The binder covered a mixed helix-and-strand surface on a nuclear transport factor 2 family protein from Kordiimonadaceae. Tryptophans lined the helical side of this patch, while the neighbouring strands offered arginines alongside aromatic and aliphatic side chains. All structures and binding effects described here came from computation, and none was measured.

Target sequence: MVNYISSALRGALVSGLALCSVQAQAGDTPQSTIENLFKAMYAGNGAAVRSAFVEDATLDRATKEGGLRRSGFSGWADWVDTQQAGDADERIFGLKVQEFGSLATVWAPFKLWYKGDLVSCGVNTFTLTKIDTDWKIIHGIDRHHDGDCTDFNP

Starting nanobody (VHH): QVQLVESGGGLVQAGGSLRLSCTASGRTSKIKEVAWFRQAPGKEREFLATVEWNDGSAYYMDSVKGRFTISRDKGKNTVYLQMDSLKPEDTAVYYCTADEYFPDFFDYWGQGTQVTVSS

Predicted starting complex, target first:
Amino acid sequence: MVNYISSALRGALVSGLALCSVQAQAGDTPQSTIENLFKAMYAGNGAAVRSAFVEDATLDRATKEGGLRRSGFSGWADWVDTQQAGDADERIFGLKVQEFGSLATVWAPFKLWYKGDLVSCGVNTFTLTKIDTDWKIIHGIDRHHDGDCTDFNP
Amino acid sequence: QVQLVESGGGLVQAGGSLRLSCTASGRTSKIKEVAWFRQAPGKEREFLATVEWNDGSAYYMDSVKGRFTISRDKGKNTVYLQMDSLKPEDTAVYYCTADEYFPDFFDYWGQGTQVTVSS
């Protein structure tokens, strides 16, 4: 079933009063939006990574040295497109979500495996807003941990 | 803890070639990936190509595939971008970047080197 505009029909509701089914499959909560983002990364699908963001979203890093690196998502999405499925495996855990109407934040600790090796860990935080029926990221920022990732639990 | 310095930019005629270099210094032993980006005036930074530091695997965006070649020399801690068949639309500041931990965001950036392609 195609998820965007046209095809979110349920067979039982073909009698057609099912205006409410359109966006139930993906990105329908702040949490599932962030989970699907990292599934897209795992799949090597940069187009799906891009779809989680508004066009002018930023994706920054609080550096280990105590600075700020400003960035966008496009370079990351392009990089994801160069990877094979399964190569880049960012696993999030211990999510904390706060939601107020069309505003949400997601705190997402992570561990990152690359080609099977645990290579980094840290925390993402995202600010999202609901546009039409979809949750979209407007800002993300992460901070990588300065130590061993094996037992990382912030 | 890693410094990156680009060089090799300049003015070149359309159809010409340039070779950019990016030399890394400092704590380079943890570098896993090096990439080239560019930024034209009024545009976002554009990812171009990346090379895995240990095995030399290279990947390219379609906009530069076949014209640009990324490579590295581990003994010199240097990454190169060979740019052939240059076009005026390749005019930009070119940045090298390095990533200590695949594959989130590139951790270190150089100052950039200007490439100007005249018609």

Numbering runs sequentially along each chain, with no antibody scheme applied. At the start, the binder's CDR3 made most of the contacts, while CDR1, CDR2 and the framework lay against the target helix carrying D78, W79 and T82. Each mutant carried one swap and was compared with the reference, meaning the best design up to that point.

## Mutant 1: T50D

Binder T50, in CDR2, only grazed target W79. With aspartate in its place, the nanobody was predicted to bind more weakly. The mutant had no reliable pose, but a plausible reason is that a carboxylate beside a tryptophan ring gives up water without gaining a charged partner.

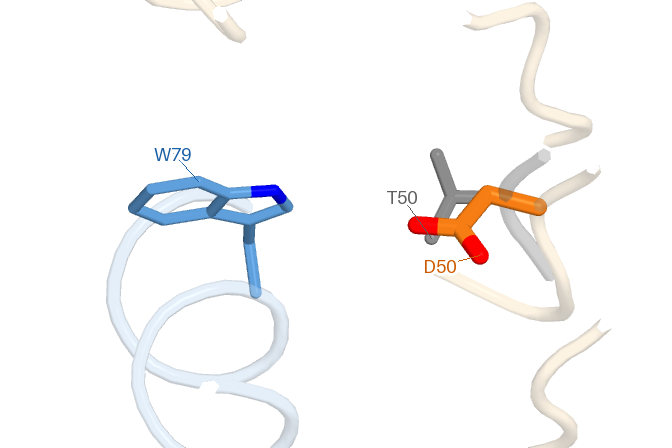
T50D near target W79, with the old side chain in gray, the new one in orange and the target in blue. Each close-up shows one of several predicted models, with close polar atoms joined by dashes; the text follows the consensus of the predictions, so the two can differ.

## Mutant 2: P103G

In CDR3, binder P103 rested against target M41, W79 and L112. Computed binding went down with glycine, and the complex could not be modelled with confidence. In this version of the loop, losing the ring's hydrophobic contact and backbone restraint apparently brought nothing in return.

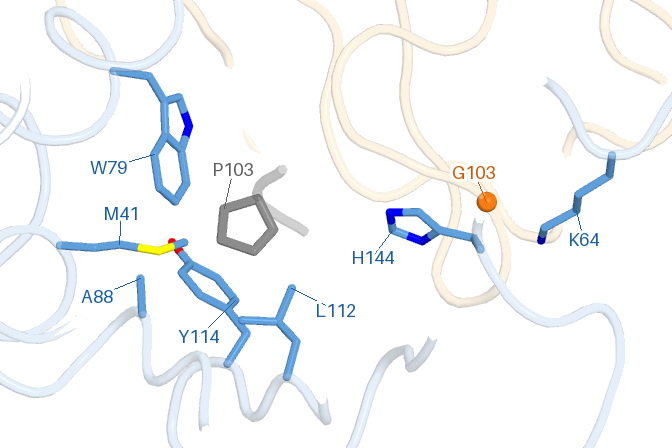
P103G laid onto the earlier design's pose, with target M41, K64, W79, A88, L112, Y114 and H144.

## Mutant 3: T50M

This swap put a long, nonpolar side chain where binder T50 had brushed target W79. Predicted binding stayed about level. M50 did settle against W79, but binder E33 lost its hydrogen bond and packing with that ring, and binder F105 left target R69. The new contact seemed merely to replace old ones, and the reference kept threonine.

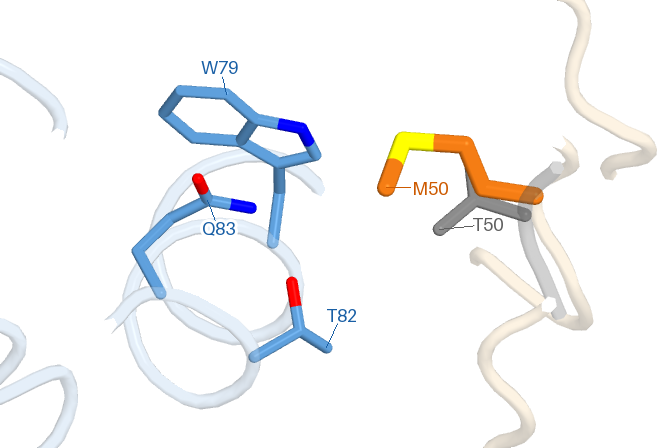
T50M beside target W79, T82 and Q83.

## Mutant 4: E100V

Binder E100 sat in CDR3 without any lasting contact with the target. Valine was expected neither to help nor to hurt. The mutant's pose was uncertain, so this only suggested that the glutamate contributed little, and the swap was not kept.

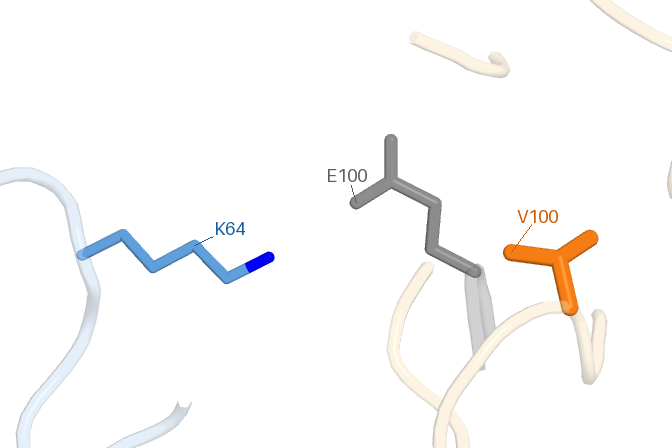
E100V with target K64.

## Mutant 5: Y101K

The ring of binder Y101, in CDR3, lay on target V119 and S120. Changing it to lysine left computed binding roughly where it had been. K101 ended up near the like charge of target K64, binder E33 stopped packing on target W79, and binder F105 lost target R69. Meanwhile, binder D104 moved away from the like charge of target D142, which may have offset those costs. Tyrosine stayed.

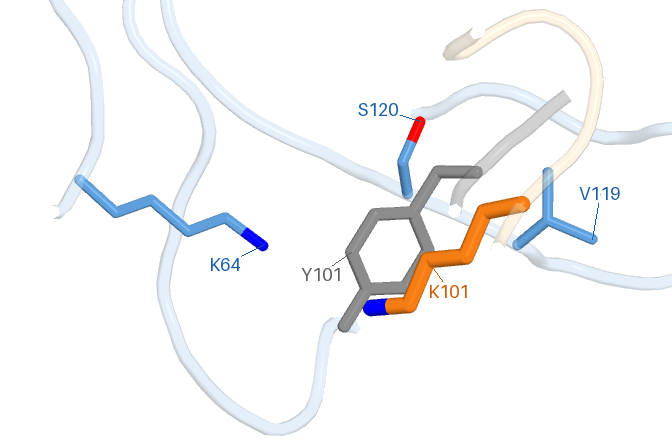
Y101K among target K64, V119 and S120.

## Mutant 6: F102V

Binder F102, also in CDR3, leaned on target Y114. The smaller, branched valine made no appreciable difference to predicted binding. An aromatic ring therefore did not appear essential here, although the lack of a dependable pose made that tentative. The reference was unchanged.

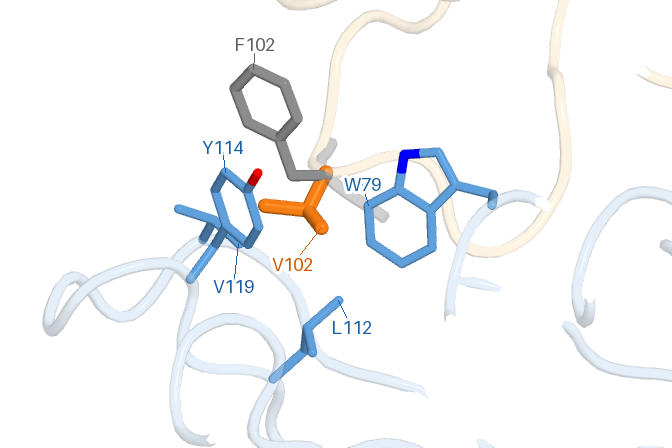
F102V with target W79, L112, Y114 and V119.

## Mutant 7: D104G

Binder D104 hydrogen-bonded to target H144 from CDR3, and it also sat close to target E90 and D142. The glycine mutant was predicted to bind more tightly and became the reference.

G104 made only glancing contact with target W76 and W79. Around it the loop rearranged: binder F102 picked up target M41, W79 and A88, while binder Y101 let go of target S120 and binder F105 lost target L59 and R69. Removing a carboxylate from an acidic neighbourhood was probably worth more than the hydrogen bond it had made. Glycine's flexibility may also have contributed.

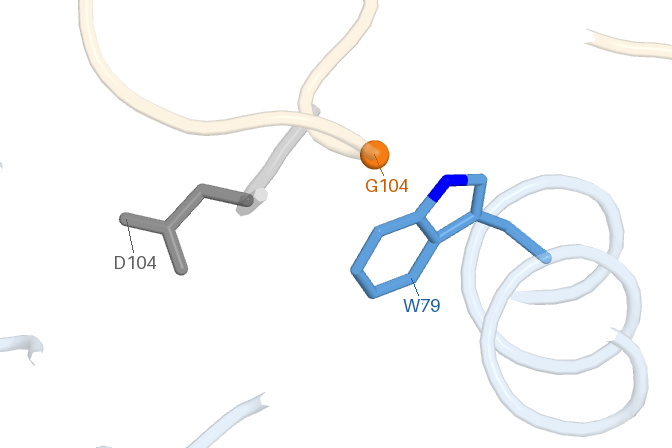
D104G near target W79, with the old binder laid onto the new pose.

## Mutant 8: Y59T

In the new reference, binder Y59 in CDR2 lay against target T82 and hydrogen-bonded to target K115. Computed binding held steady when it was shortened to threonine. T59 formed a hydrogen bond with T82, so one polar contact may have stood in for another. Elsewhere, binder F105 gained target D142, and binder F102 lost target W79 and A88. The swap was not carried forward.

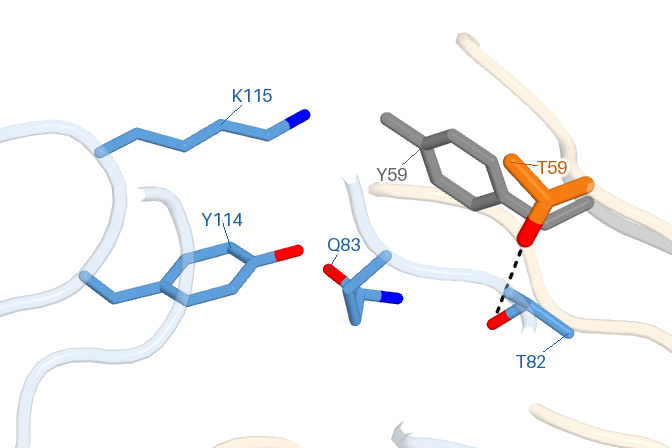
Y59T with target T82, Q83, Y114 and K115.

## Mutant 9: D107Y

Binder D107, late in CDR3, formed a salt bridge with target R61 and a backbone hydrogen bond with target R69. Tyrosine here was expected to hurt. No trustworthy pose emerged, but a neutral ring cannot replace a carboxylate in an ion pair, which made the missing charge the likely cause.

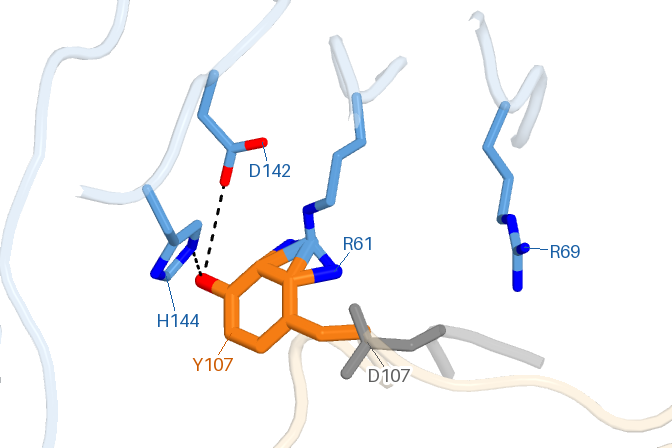
D107Y with target R61, R69, D142 and H144.

## Mutant 10: Y101P

By this stage, binder Y101 lay against target K64 and hydrogen-bonded to it. Proline lowered computed binding and left the pose unresolved. Since lysine had been tolerated here in the starting design, loss of the aromatic ring may not have been the whole explanation. Proline also removes a backbone NH and restricts the loop's shape, which could have been the greater problem.

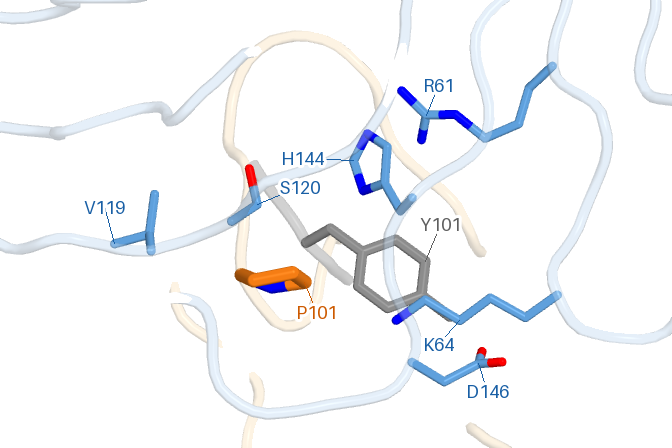
Y101P with target R61, K64, V119, S120, H144 and D146.

## Mutant 11: Y59W

Here a larger ring replaced binder Y59, the partner of target T82 and K115. The mutant was predicted to bind more weakly. W59 still rested on T82 but made no hydrogen bond to K115. Taken with the neutral threonine swap, this suggested that the position valued a hydroxyl able to reach a polar partner more than extra bulk.

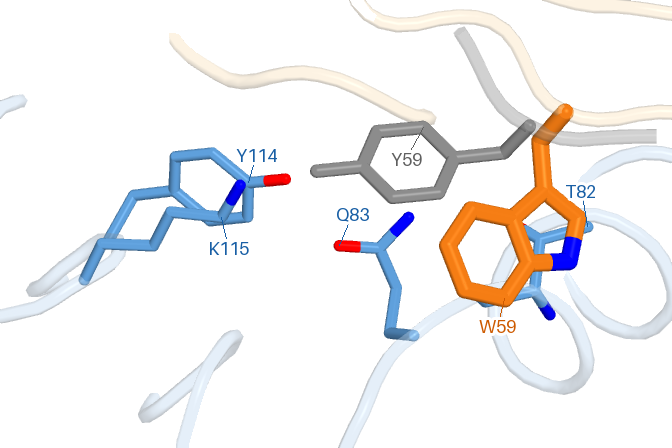
W59 from the Y59W swap, shown with target T82, Q83, Y114 and K115.

## Mutant 12: D99S

Binder D99, near the beginning of CDR3, had no steady partner on the target. With serine there, computed binding went up sharply, and this mutant took over as the reference, carrying D104G with it.

S99 had no steady partner either, so direct contacts did not explain the gain. Elsewhere, binder E52 came to rest on target Y114 and binder Y101 on target R61, while binder K30 drew near the like charge of target K64. Binder F102 lost target W79 and A88, and binder F105 lost target H144. The effect was presumably indirect, perhaps through the conformation CDR3 preferred.

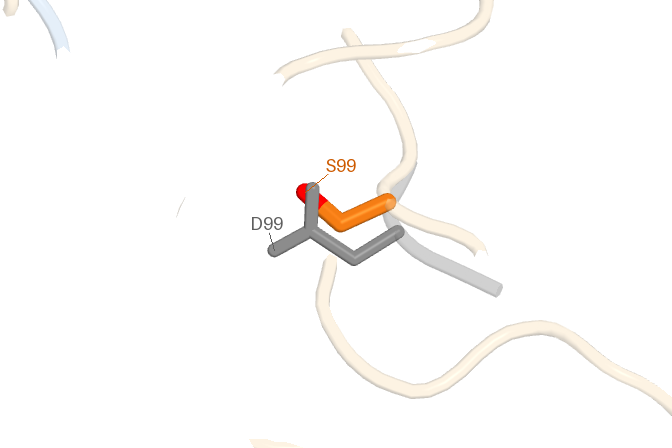
D99S, with no target residue close enough to be drawn.

## Mutant 13: D107L

Binder D107 now formed salt bridges with both target R61 and R69, and also lay against R69. Leucine was predicted to weaken binding severely. The model gave no convincing pose, but the result agreed with the tyrosine swap. Neither an aromatic nor an aliphatic side chain could stand in for aspartate, most likely because these arginines needed a negative partner.

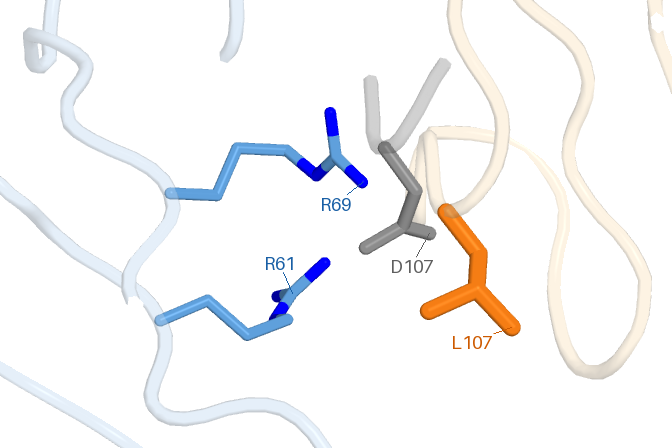
D107L facing target R61 and R69.

## Mutant 14: Y108A

Next along CDR3, binder Y108 lay against target R69 and hydrogen-bonded to it. Cutting it back to alanine sent computed binding far down.

A108 scarcely reached R69. Binder F105 also lost target L59 and D60, and binder F106 lost target G75, although binder F102 gained target S120. Tyrosine suits an arginine because it offers both a flat face and a polar group, and here it may also have braced the neighbouring phenylalanines.

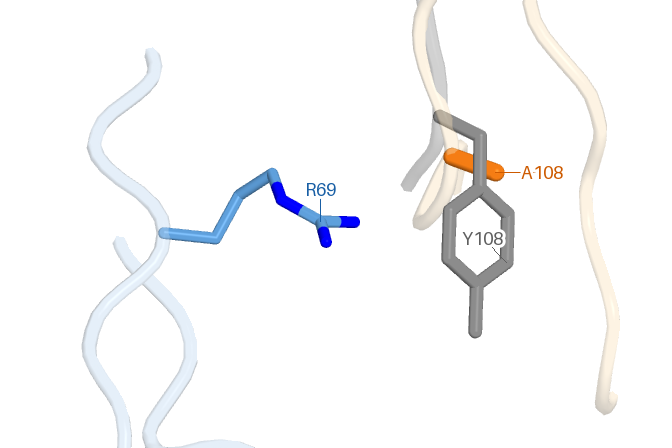
Y108A beside target R69.

## Mutant 15: F102Y

In this reference, binder F102 sat against target L112. Adding a hydroxyl to its ring was expected to hurt. Y102 lay on target Y114 instead of L112. As valine had been tolerated earlier, a reasonable reading was that the position accepted different nonpolar shapes but had no good place for the added polar tip.

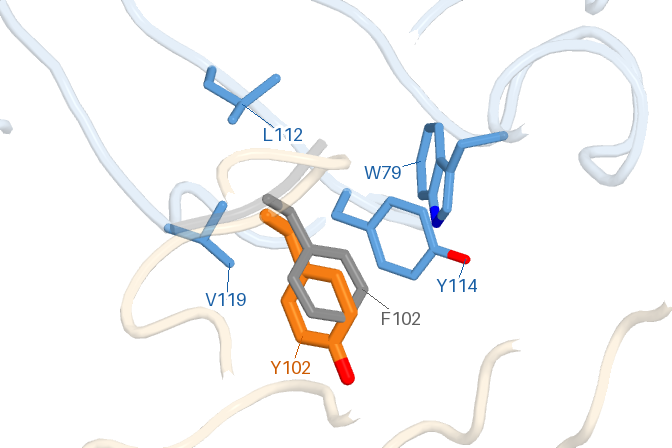
F102Y with target W79, L112, Y114 and V119.

## Mutant 16: K30S

Binder K30, in CDR1, lay near target K64, positive charge beside positive charge. Predicted binding was essentially unmoved by serine. S30 made no lasting contact, so the like-charge pairing disappeared without benefit. Flexible lysines can be well screened by water, which may have kept any repulsion small. The reference retained K30.

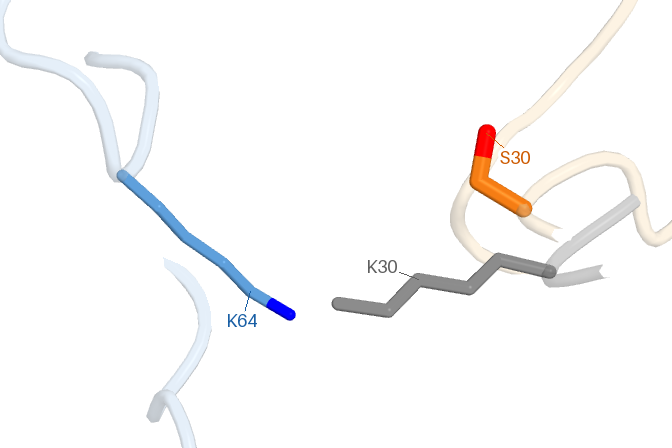
K30S with target K64.

## Mutant 17: P103G

The swap from mutant 2 was now made in a loop carrying D99S and D104G, where binder P103 rested only on target W79. This nanobody was predicted to bind much more tightly, and it became the reference.

The backbone of G103 hydrogen-bonded to target W76. Binder M61 gained target T82, binder F102 gained target V119, and binder F105 regained target R69. In exchange, binder Y101 left target R61, binder F105 left target L59, and binder F106 left target G75.

The same swap had lowered computed binding in the starting design, so its value depended on the surrounding loop. Proline now had less packing to lose, and adjacent glycines probably let the backbone turn toward W76. Which of the earlier swaps made this possible was not isolated.

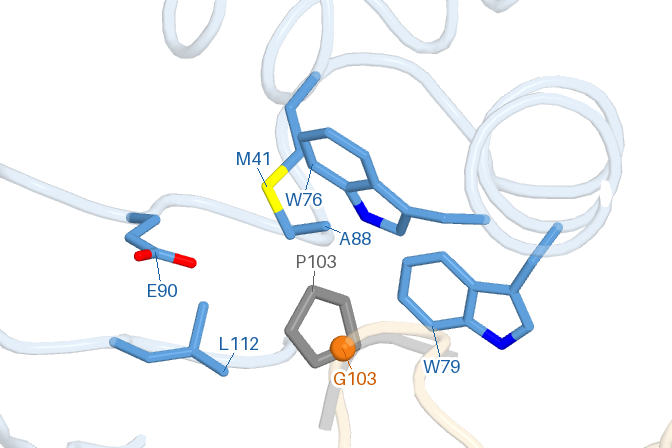
P103G with target M41, W76, W79, A88, E90 and L112.

## Mutant 18: F102M

Binder F102 now lay against target Y114 and V119. Methionine produced no real change in computed binding. M102 kept the Y114 contact, though not the one with V119, consistent with a position that tolerated several nonpolar side chains. Phenylalanine stayed.

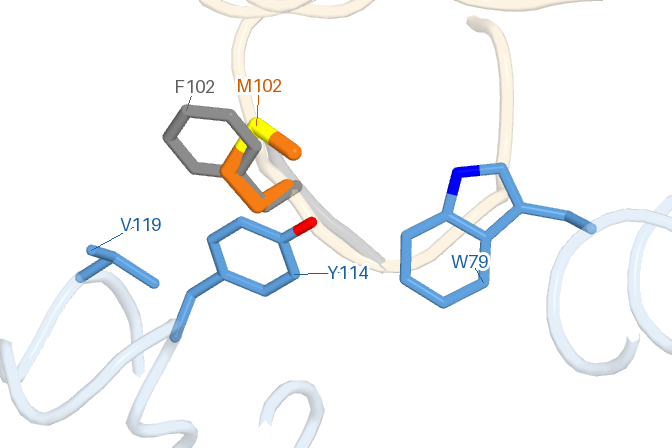
F102M with target W79, Y114 and V119.

## The best design and what the target wants

Mutant 17 was the best overall, combining D99S, P103G and D104G. It was predicted to bind far more tightly than the starting nanobody, and its interface was modelled with confidence.

Final sequence: QVQLVESGGGLVQAGGSLRLSCTASGRTSKIKEVAWFRQAPGKEREFLATVEWNDGSAYYMDSVKGRFTISRDKGKNTVYLQMDSLKPEDTAVYYCTASEYFGGFFDYWGQGTQVTVSS

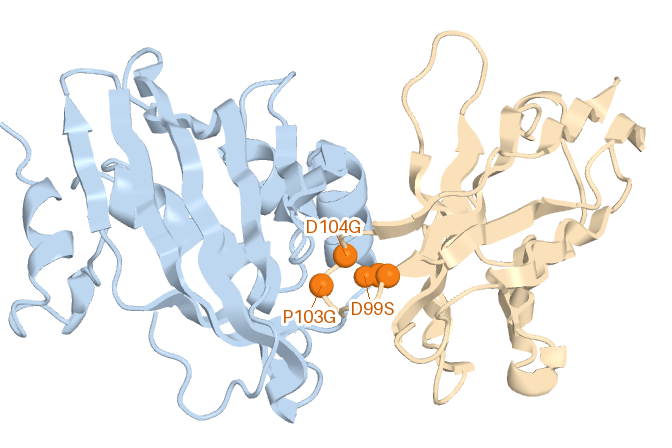
The whole final complex, with the target in pale blue, the binder in pale orange and the side chains that differ from the start as orange spheres.

The predictions favored an acidic side chain at binder 107, paired with target R61 and R69, and a tyrosine at binder 108 lying against R69. Replacing these caused the largest computed losses. Binder F105 covered the same arginines, while binder E33, F47, T50 and F106 surrounded target W79 and binder E52 engaged target Y114 and K115. Of that supporting group, only T50 was varied.

Within CDR3, the models preferred serine to aspartate at binder 99 and glycine to aspartate at 104, near target E90 and D142. Glycine at binder 103 offered a backbone hydrogen bond to target W76, but was favored only with the other swaps in place. Binder 102 did best with a nonpolar side chain, and binder 59 with one bearing a hydroxyl.

On the binder, the predictions argued against aspartate at 50, tryptophan at 59, proline at 101, tyrosine at 102, and any loss of the charge at 107 or the ring at 108. Overall, they favored a flexible CDR3 tip, with negative charge directed at the target's arginines and kept away from its acidic residues.